Student: The target is a Roadblock/LAMTOR2 domain-containing protein from Tenacibaculum: MELKELLKETKSKAIFLLKNDGETIDFYPKKNVLGDLQDKIAVFKATIFNMSNHFFSNYFNTDLKEIILKSNNENILIIKHNEYILCFLSDKSINVGLLEHLLKKEFNQ

The starting design is a 74-residue minibinder: HKSREEEIREIVQNLLSHLIGDLKSMAKFARKDKPGTKEAIDEILDFVEKNLPKYLPEENKERIKKLKEKLAKV

Backbone model:
Amino acid sequence: MELKELLKETKSKAIFLLKNDGETIDFYPKKNVLGDLQDKIAVFKATIFNMSNHFFSNYFNTDLKEIILKSNNENILIIKHNEYILCFLSDKSINVGLLEHLLKKEFNQ
Amino acid sequence: HKSREEEIREIVQNLLSHLIGDLKSMAKFARKDKPGTKEAIDEILDFVEKNLPKYLPEENKERIKKLKEKLAKV
Repeated sequence: MELKELLKETKSKAIFLLKNDGETIDFYPKKNVLGDLQDKIAVFKATIFNMSNHFFSNYFNTDLKEIILKSNNENILIIKHNEYILCFLSDKSINVGLLEHLLKKEFNQ
Repeated sequence: HKSREEEIREIVQNLLSHLIGDLKSMAKFARKDKPGTKEAIDEILDFVEKNLPKYLPEENKERIKKLKEKLAKV
């Protein structure tokens, strides 16, 4: 499934596909809603996920699956899927269980 | 025999060491035509040095210095 389809299904404002090393591989919409801040925000998102995952790996011997950052009007979901990290920006809560189901359905095909 | 404070310090130092390594990896994507990557890395390093200096042994302070010097050439 393309990022456009995921954006529609999750009703998100933006989606970013990152490698484990923080490289942005793809994003949607191409008229970036973050404007010139896209690269800056990508670094912050990858940093938050990688630090949290290092903690889980070192002290719980397990890999981190997702992070949910909630505020009054901005929500960020960062989820690991295979060798990639997907970041969702939304003004609404994202159902992680539904999203994991959609990702399993789309990428297993 | 470690105190609770000493255990916390070791945990935080370990996490910051990984952070510096991760930022160093991301620095290879810093480009003059896309300054946001460099700016974010610099901001994170400045935050760590200002707010968490007691969790930065001299080795990691030097790693931060070298990374900032590398980024200044971008």

Where do they meet?

Tutor: All structures and binding outcomes here are computed, not measured. The site is a helical stretch of the target from D39 to Y59, plus a loop around D21. The binder's first helix lays I11, L15 and L19 against target Y59, F55 and M51, while its second brings T37, A40 and I44 to target V43, F44 and T47. Each mutant builds on the best design so far, and only improvements are carried forward.

Student: Suppose someone swaps F29N into the binder. Is that an upgrade?

Tutor: Yes, a predicted upgrade, so it stays. On the first helix, F29 rests against target D21 and E23. Asparagine instead hydrogen-bonds to both the side chain and backbone of D21, and binder M26 also reaches that residue. A small hydrogen-bond donor seems to suit this acidic loop.

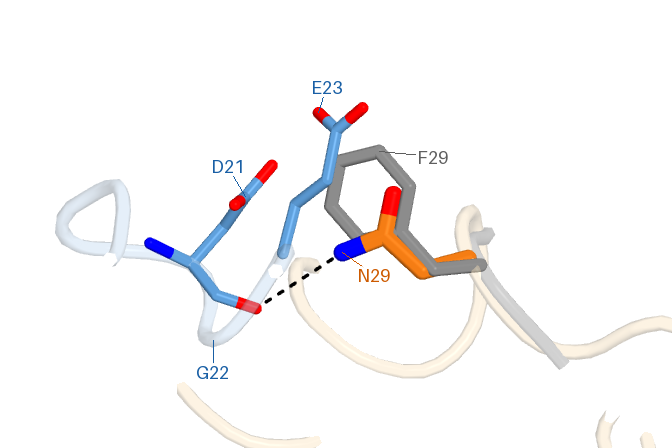
F29N beside target D21, G22 and E23, with the old side chain gray, the new one orange and target residues blue. In every panel, a dashed line is a polar contact in that particular model; the text goes by what most predictions agree on, which may be fewer bonds.

Student: What do S25T and K34Q do to complex formation?

Tutor: It is predicted to be disfavoured. Q34, in the binder's loop, keeps contact with target D39 and adds a hydrogen bond to the target's T24 backbone. But position 25 stops brushing target D21, and binder N29 loses its backbone bond there. Such losses may outweigh the gains.

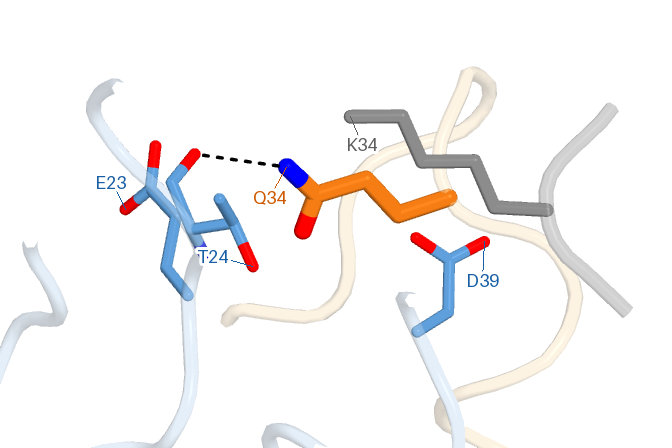
K34Q with target E23, T24 and D39.

Student: Does the mutant with I11P and M26K gain or lose affinity?

Tutor: It is expected to lose affinity. Proline only grazes target Y59, where isoleucine packs. K26 hydrogen-bonds to the target's N20 backbone but gives up methionine's contact with V43. Proline may strain the first helix, and a charge may fit poorly at 26; either could be responsible.

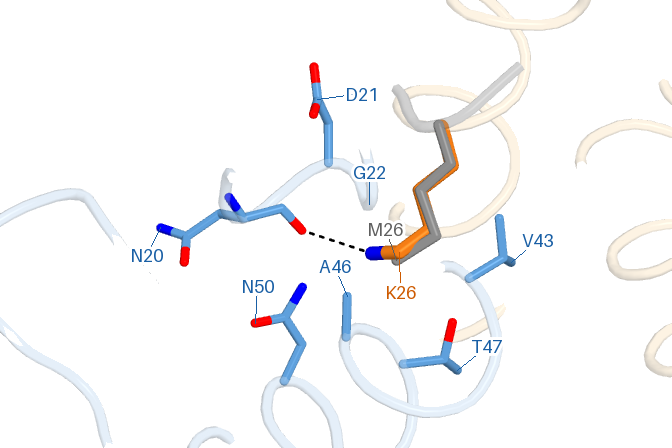
M26K among target N20, D21, V43, A46 and T47.

Student: Which way do L19P and K34N shift affinity?

Tutor: Sharply downward, the prediction says. Beforehand, L19 sits against target M51 and K34 against target D39. The mutant cannot be placed reliably, so its contacts are unknown. Proline in mid-helix is the natural suspect, since it interrupts backbone hydrogen bonding.

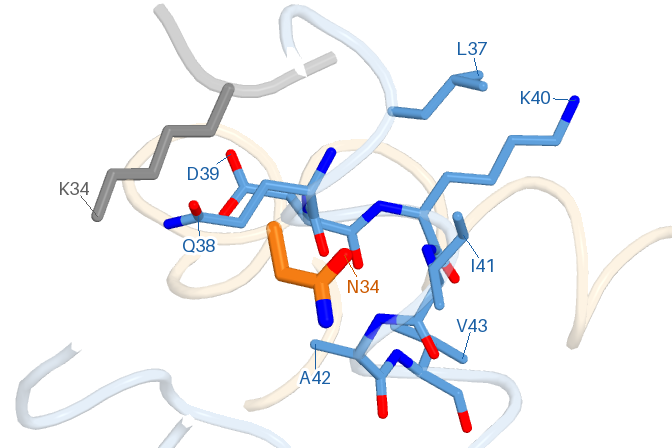
K34N laid onto the earlier design's pose, near target Q38, D39 and K40.

Student: After M26L, does the binder attach better?

Tutor: No, it is predicted to attach far less well. M26 spans target D21, V43 and A46, whereas leucine yields no trustworthy binding arrangement. Both are hydrophobic, so shape probably matters: slender, flexible methionine may fit where a branched chain cannot.

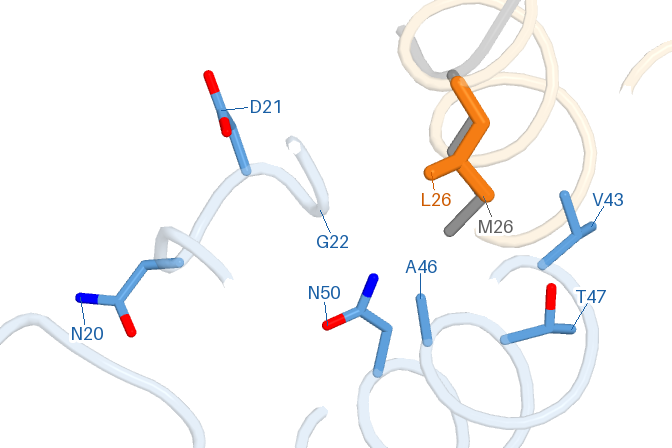
M26L with target D21, V43 and A46.

Student: Would swapping in H18F and A40K be an upgrade?

Tutor: No, a large predicted downgrade. Binder H18 lies on target H54, and binder A40 nestles against target K40, V43 and F44. The mutant's placement is uncertain. A lysine there could crowd the helices and repel the target's own K40, though this pair cannot separate the two substitutions.

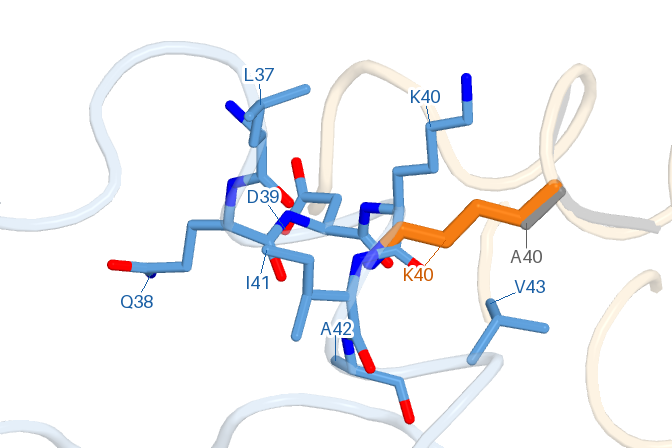
Binder A40K overlaid on the earlier design's pose, near target D39, K40 and V43.

Student: How do L23G and S25T affect complex formation?

Tutor: It is predicted to be strongly disfavoured. L23 and S25 only skim target T47 and D21, respectively, and the mutant has no dependable pose, so contacts explain little. Glycine may loosen the first helix, and threonine is also a mediocre helix former.

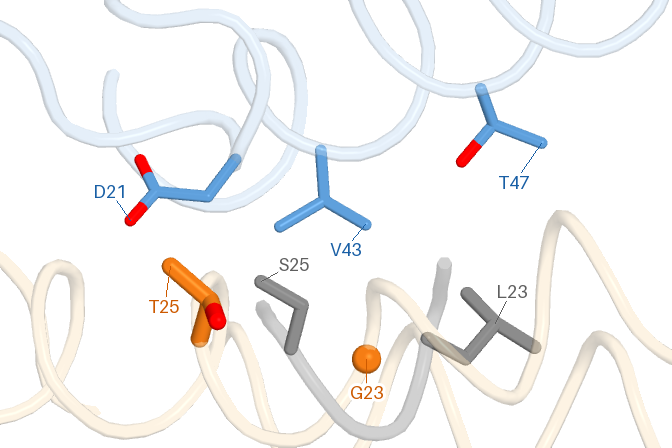
S25T and L23G placed on the earlier design's pose, with target D21, V43 and T47.

Student: Is affinity gained or lost with E7K and A40G?

Tutor: Predicted affinity is gained, and both are kept. Position 7 has no lasting target contact either way. G40 touches target K40, V43 and F44 more lightly than alanine does, but its neighbours engage: binder E39 forms a salt bridge with target K40, and binder I41 meets target V43. Removing the methyl group may let the second helix settle closer, although E7K could contribute too.

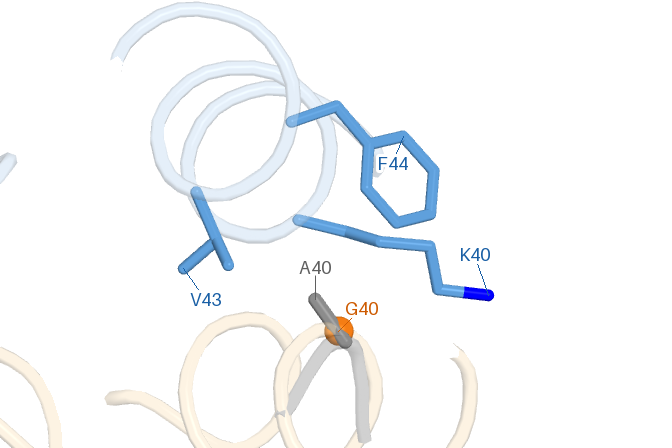
Binder A40G facing target K40, V43 and F44.

Student: In which direction do H18F and S25N move affinity?

Tutor: Upward; predicted affinity rises, and both carry forward. Histidine contacts only target H54, while phenylalanine covers N50, M51 and H54. Binder D22 also moves its hydrogen bond from target H54 to N50. N25, like serine, merely brushes target D21. The broader packing is the likelier cause, and it suggests that A40K is the trouble in the earlier pairing with H18F.

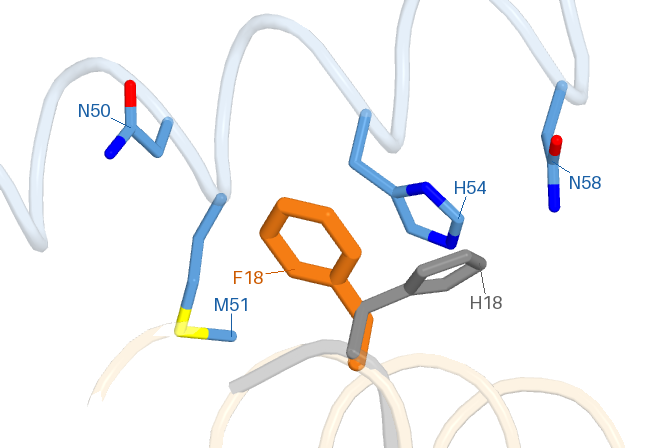
H18F with target N50, M51 and H54.

Student: Does the binder attach better after D22N and N25D?

Tutor: No, about as before in the model, so neither is kept. N22 preserves aspartate's packing and hydrogen bond with target N50, suggesting that the charge is dispensable. D25 puts a negative charge near target D21, with no evident net cost in this pair.

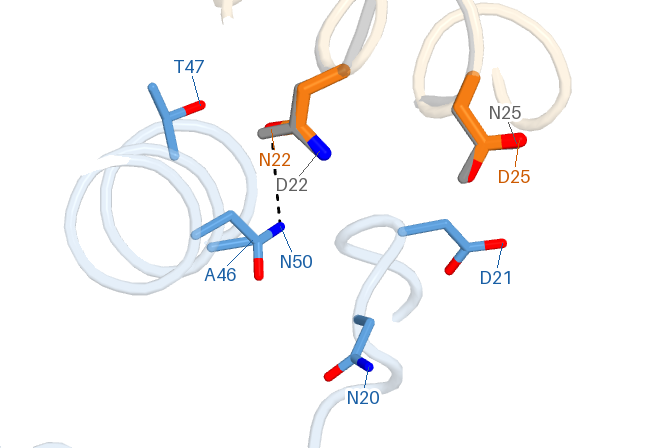
D22N and N25D near target D21 and N50.

Student: Suppose L15K goes in. Is that an upgrade?

Tutor: No, a steep computed downgrade. Leucine packs against target F55; lysine lies against H54 instead. Binder I11 also loses target Y59, and binder N14 loses its hydrogen bonds to target H54 and N58. A charge beside this aromatic patch appears to unsettle that end of the interface.

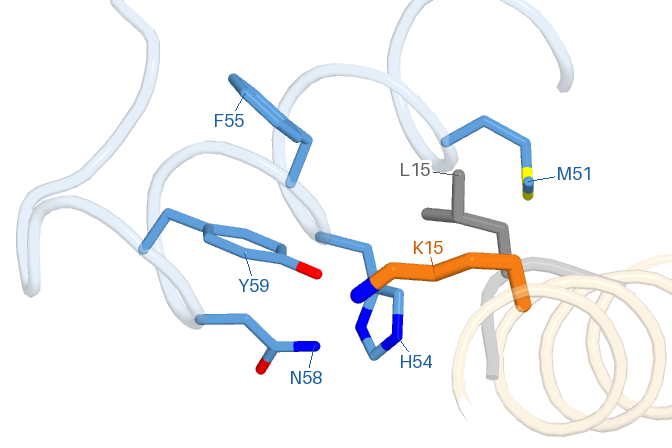
L15K among target H54, F55, N58 and Y59.

Student: What is the outlook for complex formation with T37I?

Tutor: It is predicted to be favoured, and this becomes the best design so far. Both residues sit against target V43 from the second helix, so the contacts alone don't explain the gain. Plausibly, a fully hydrophobic side chain suits valine better than one bearing a hydroxyl.

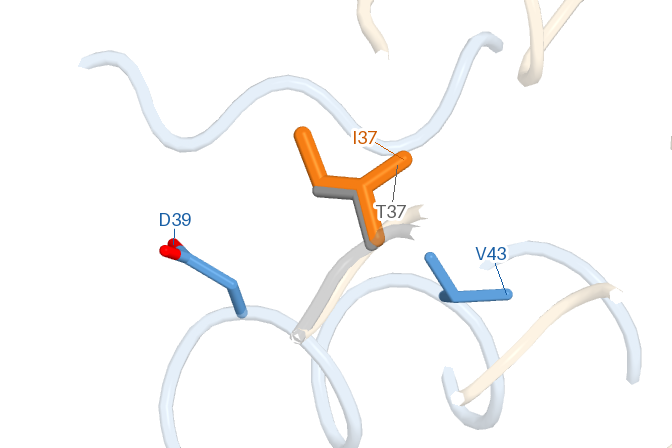
T37I beside target D39 and V43.

Student: Do F18N and D22N together gain or lose affinity?

Tutor: They lose a great deal of predicted affinity. N18 keeps target H54 but surrenders the ring's contacts with N50 and M51, while N22 still bonds to target N50. Since D22N seems tolerated in its other pairing, losing the ring is the probable cause.

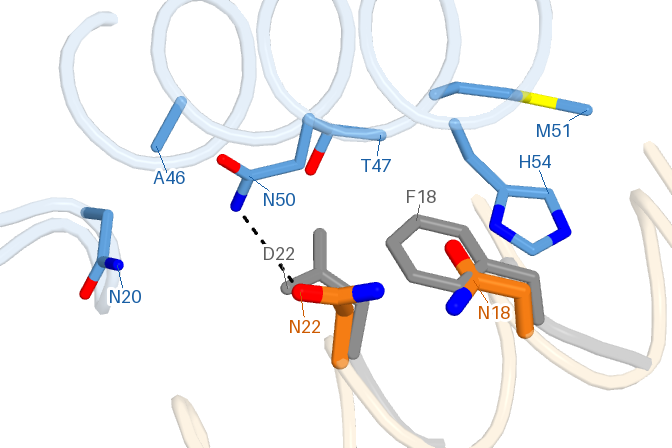
F18N and D22N with target N50, M51 and H54.

Student: Where does affinity go with D22H and N29Y?

Tutor: Far downward, by prediction. H22 trades the hydrogen bond to target N50 for one to T47. Y29 packs against the target loop and still bonds to D21, but no longer to its backbone. These larger residues touch more of the target, yet either may spoil a well-placed polar interaction.

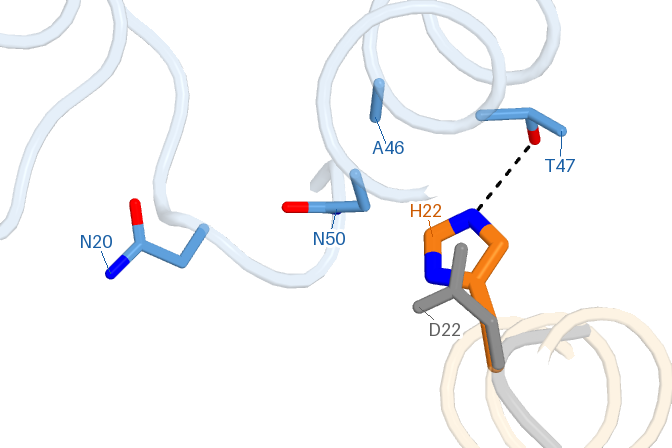
D22H among target A46, T47 and N50.

Student: With L19F and G36Q, is attachment any better?

Tutor: No, it is modelled as much weaker. F19 retains target M51 and adds T47. G36, early in the second helix, scarcely meets target D39 and K40; glutamine leans on K40, and binder I37 shifts from target V43 to D39. Extra bulk at either position may push the helices out of register.

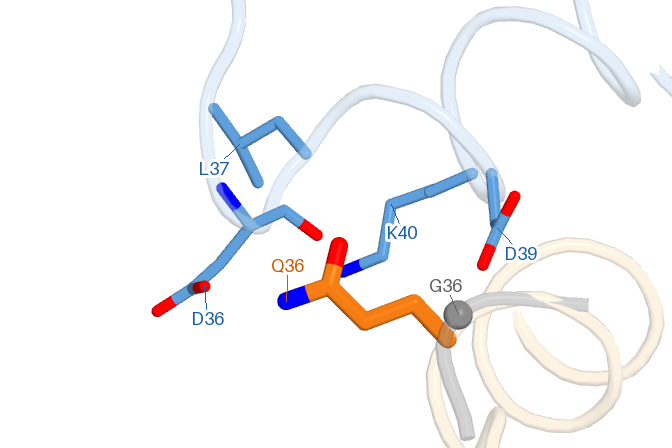
G36Q near target D39 and K40.

Student: Would I37V be an upgrade?

Tutor: No, more of a wash in the prediction, so isoleucine stays. Valine maintains the contact with target V43. Valine resembles threonine in shape yet performs like isoleucine, which suggests that hydrophobic character matters more than length here.

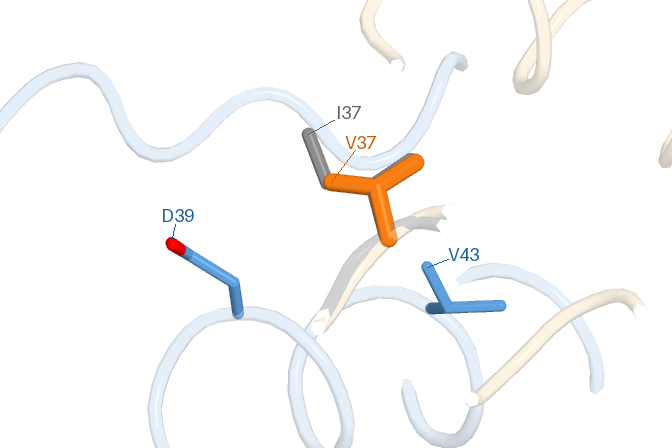
I37V beside target D39 and V43.

Student: How does G36Y affect complex formation?

Tutor: It is predicted to be heavily disfavoured. Where glycine makes only glancing contact, tyrosine packs against target D39 and A42 and bonds to the T24 backbone. However, binder M26 loses target V43, binder K34 loses target D39, and binder N29 loses its bond to the target's D21 backbone. Bulk here apparently displaces more useful contacts.

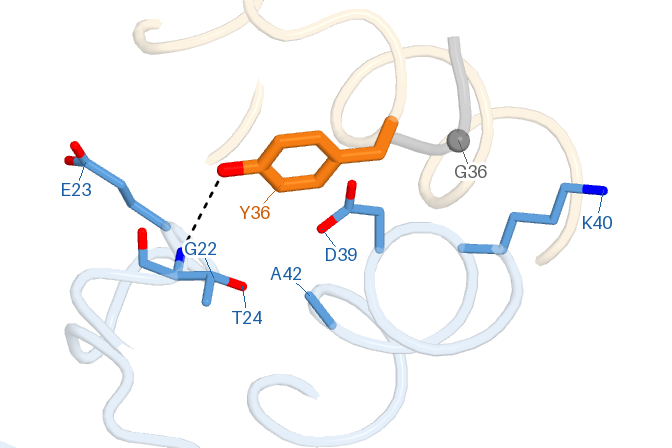
G36Y with target T24, D39 and A42.

Student: Does N14D gain or lose affinity?

Tutor: Neither; computed affinity is conserved, and N14 remains. On the first helix, asparagine hydrogen-bonds to target H54 and N58, while aspartate keeps only H54. The N58 bond seems to add little.

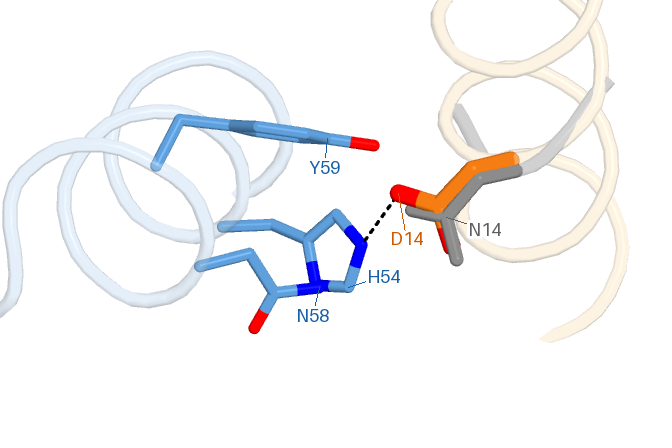
N14D near target H54, N58 and Y59.

Student: Which design is best overall?

Tutor: The one carrying E7K, H18F, S25N, F29N, T37I and A40G. It is predicted to bind far better than the start, with a confidently modelled interface.

Its sequence is: HKSREEKIREIVQNLLSFLIGDLKNMAKNARKDKPGIKEGIDEILDFVEKNLPKYLPEENKERIKKLKEKLAKV

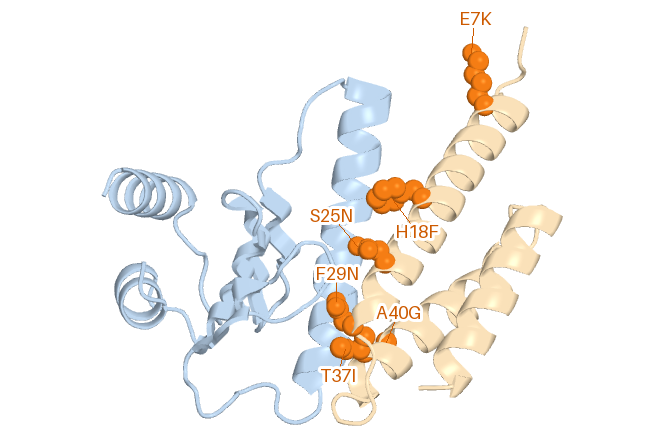
The final complex, with the target pale blue, the binder pale orange and side chains that differ from the start as orange spheres.

Student: So what does this target want from a binder?

Tutor: The predictions favour a hydrophobic first-helix face, with binder I11, L15, F18 and L19 covering target Y59, F55, H54 and M51. Further along, they favour aspartate or perhaps asparagine at 22 for target N50, flexible methionine at 26 against target V43 and A46, and asparagine at 29 to bond with target D21 and its backbone.

On the binder's second helix, they favour isoleucine or valine at 37 for target V43, and glycine at 36 and 40, where room appears scarce. Binder I44 covers target F44 and T47, while binder E39 and E43 pair with target K40.

They argue against lysine at 15, leucine at 26 and bulk at 36. Less certainly, because these come in pairs, they also argue against proline or glycine within the first helix, rings at 22 or 29, a small polar residue at 18 and lysine at binder position 40.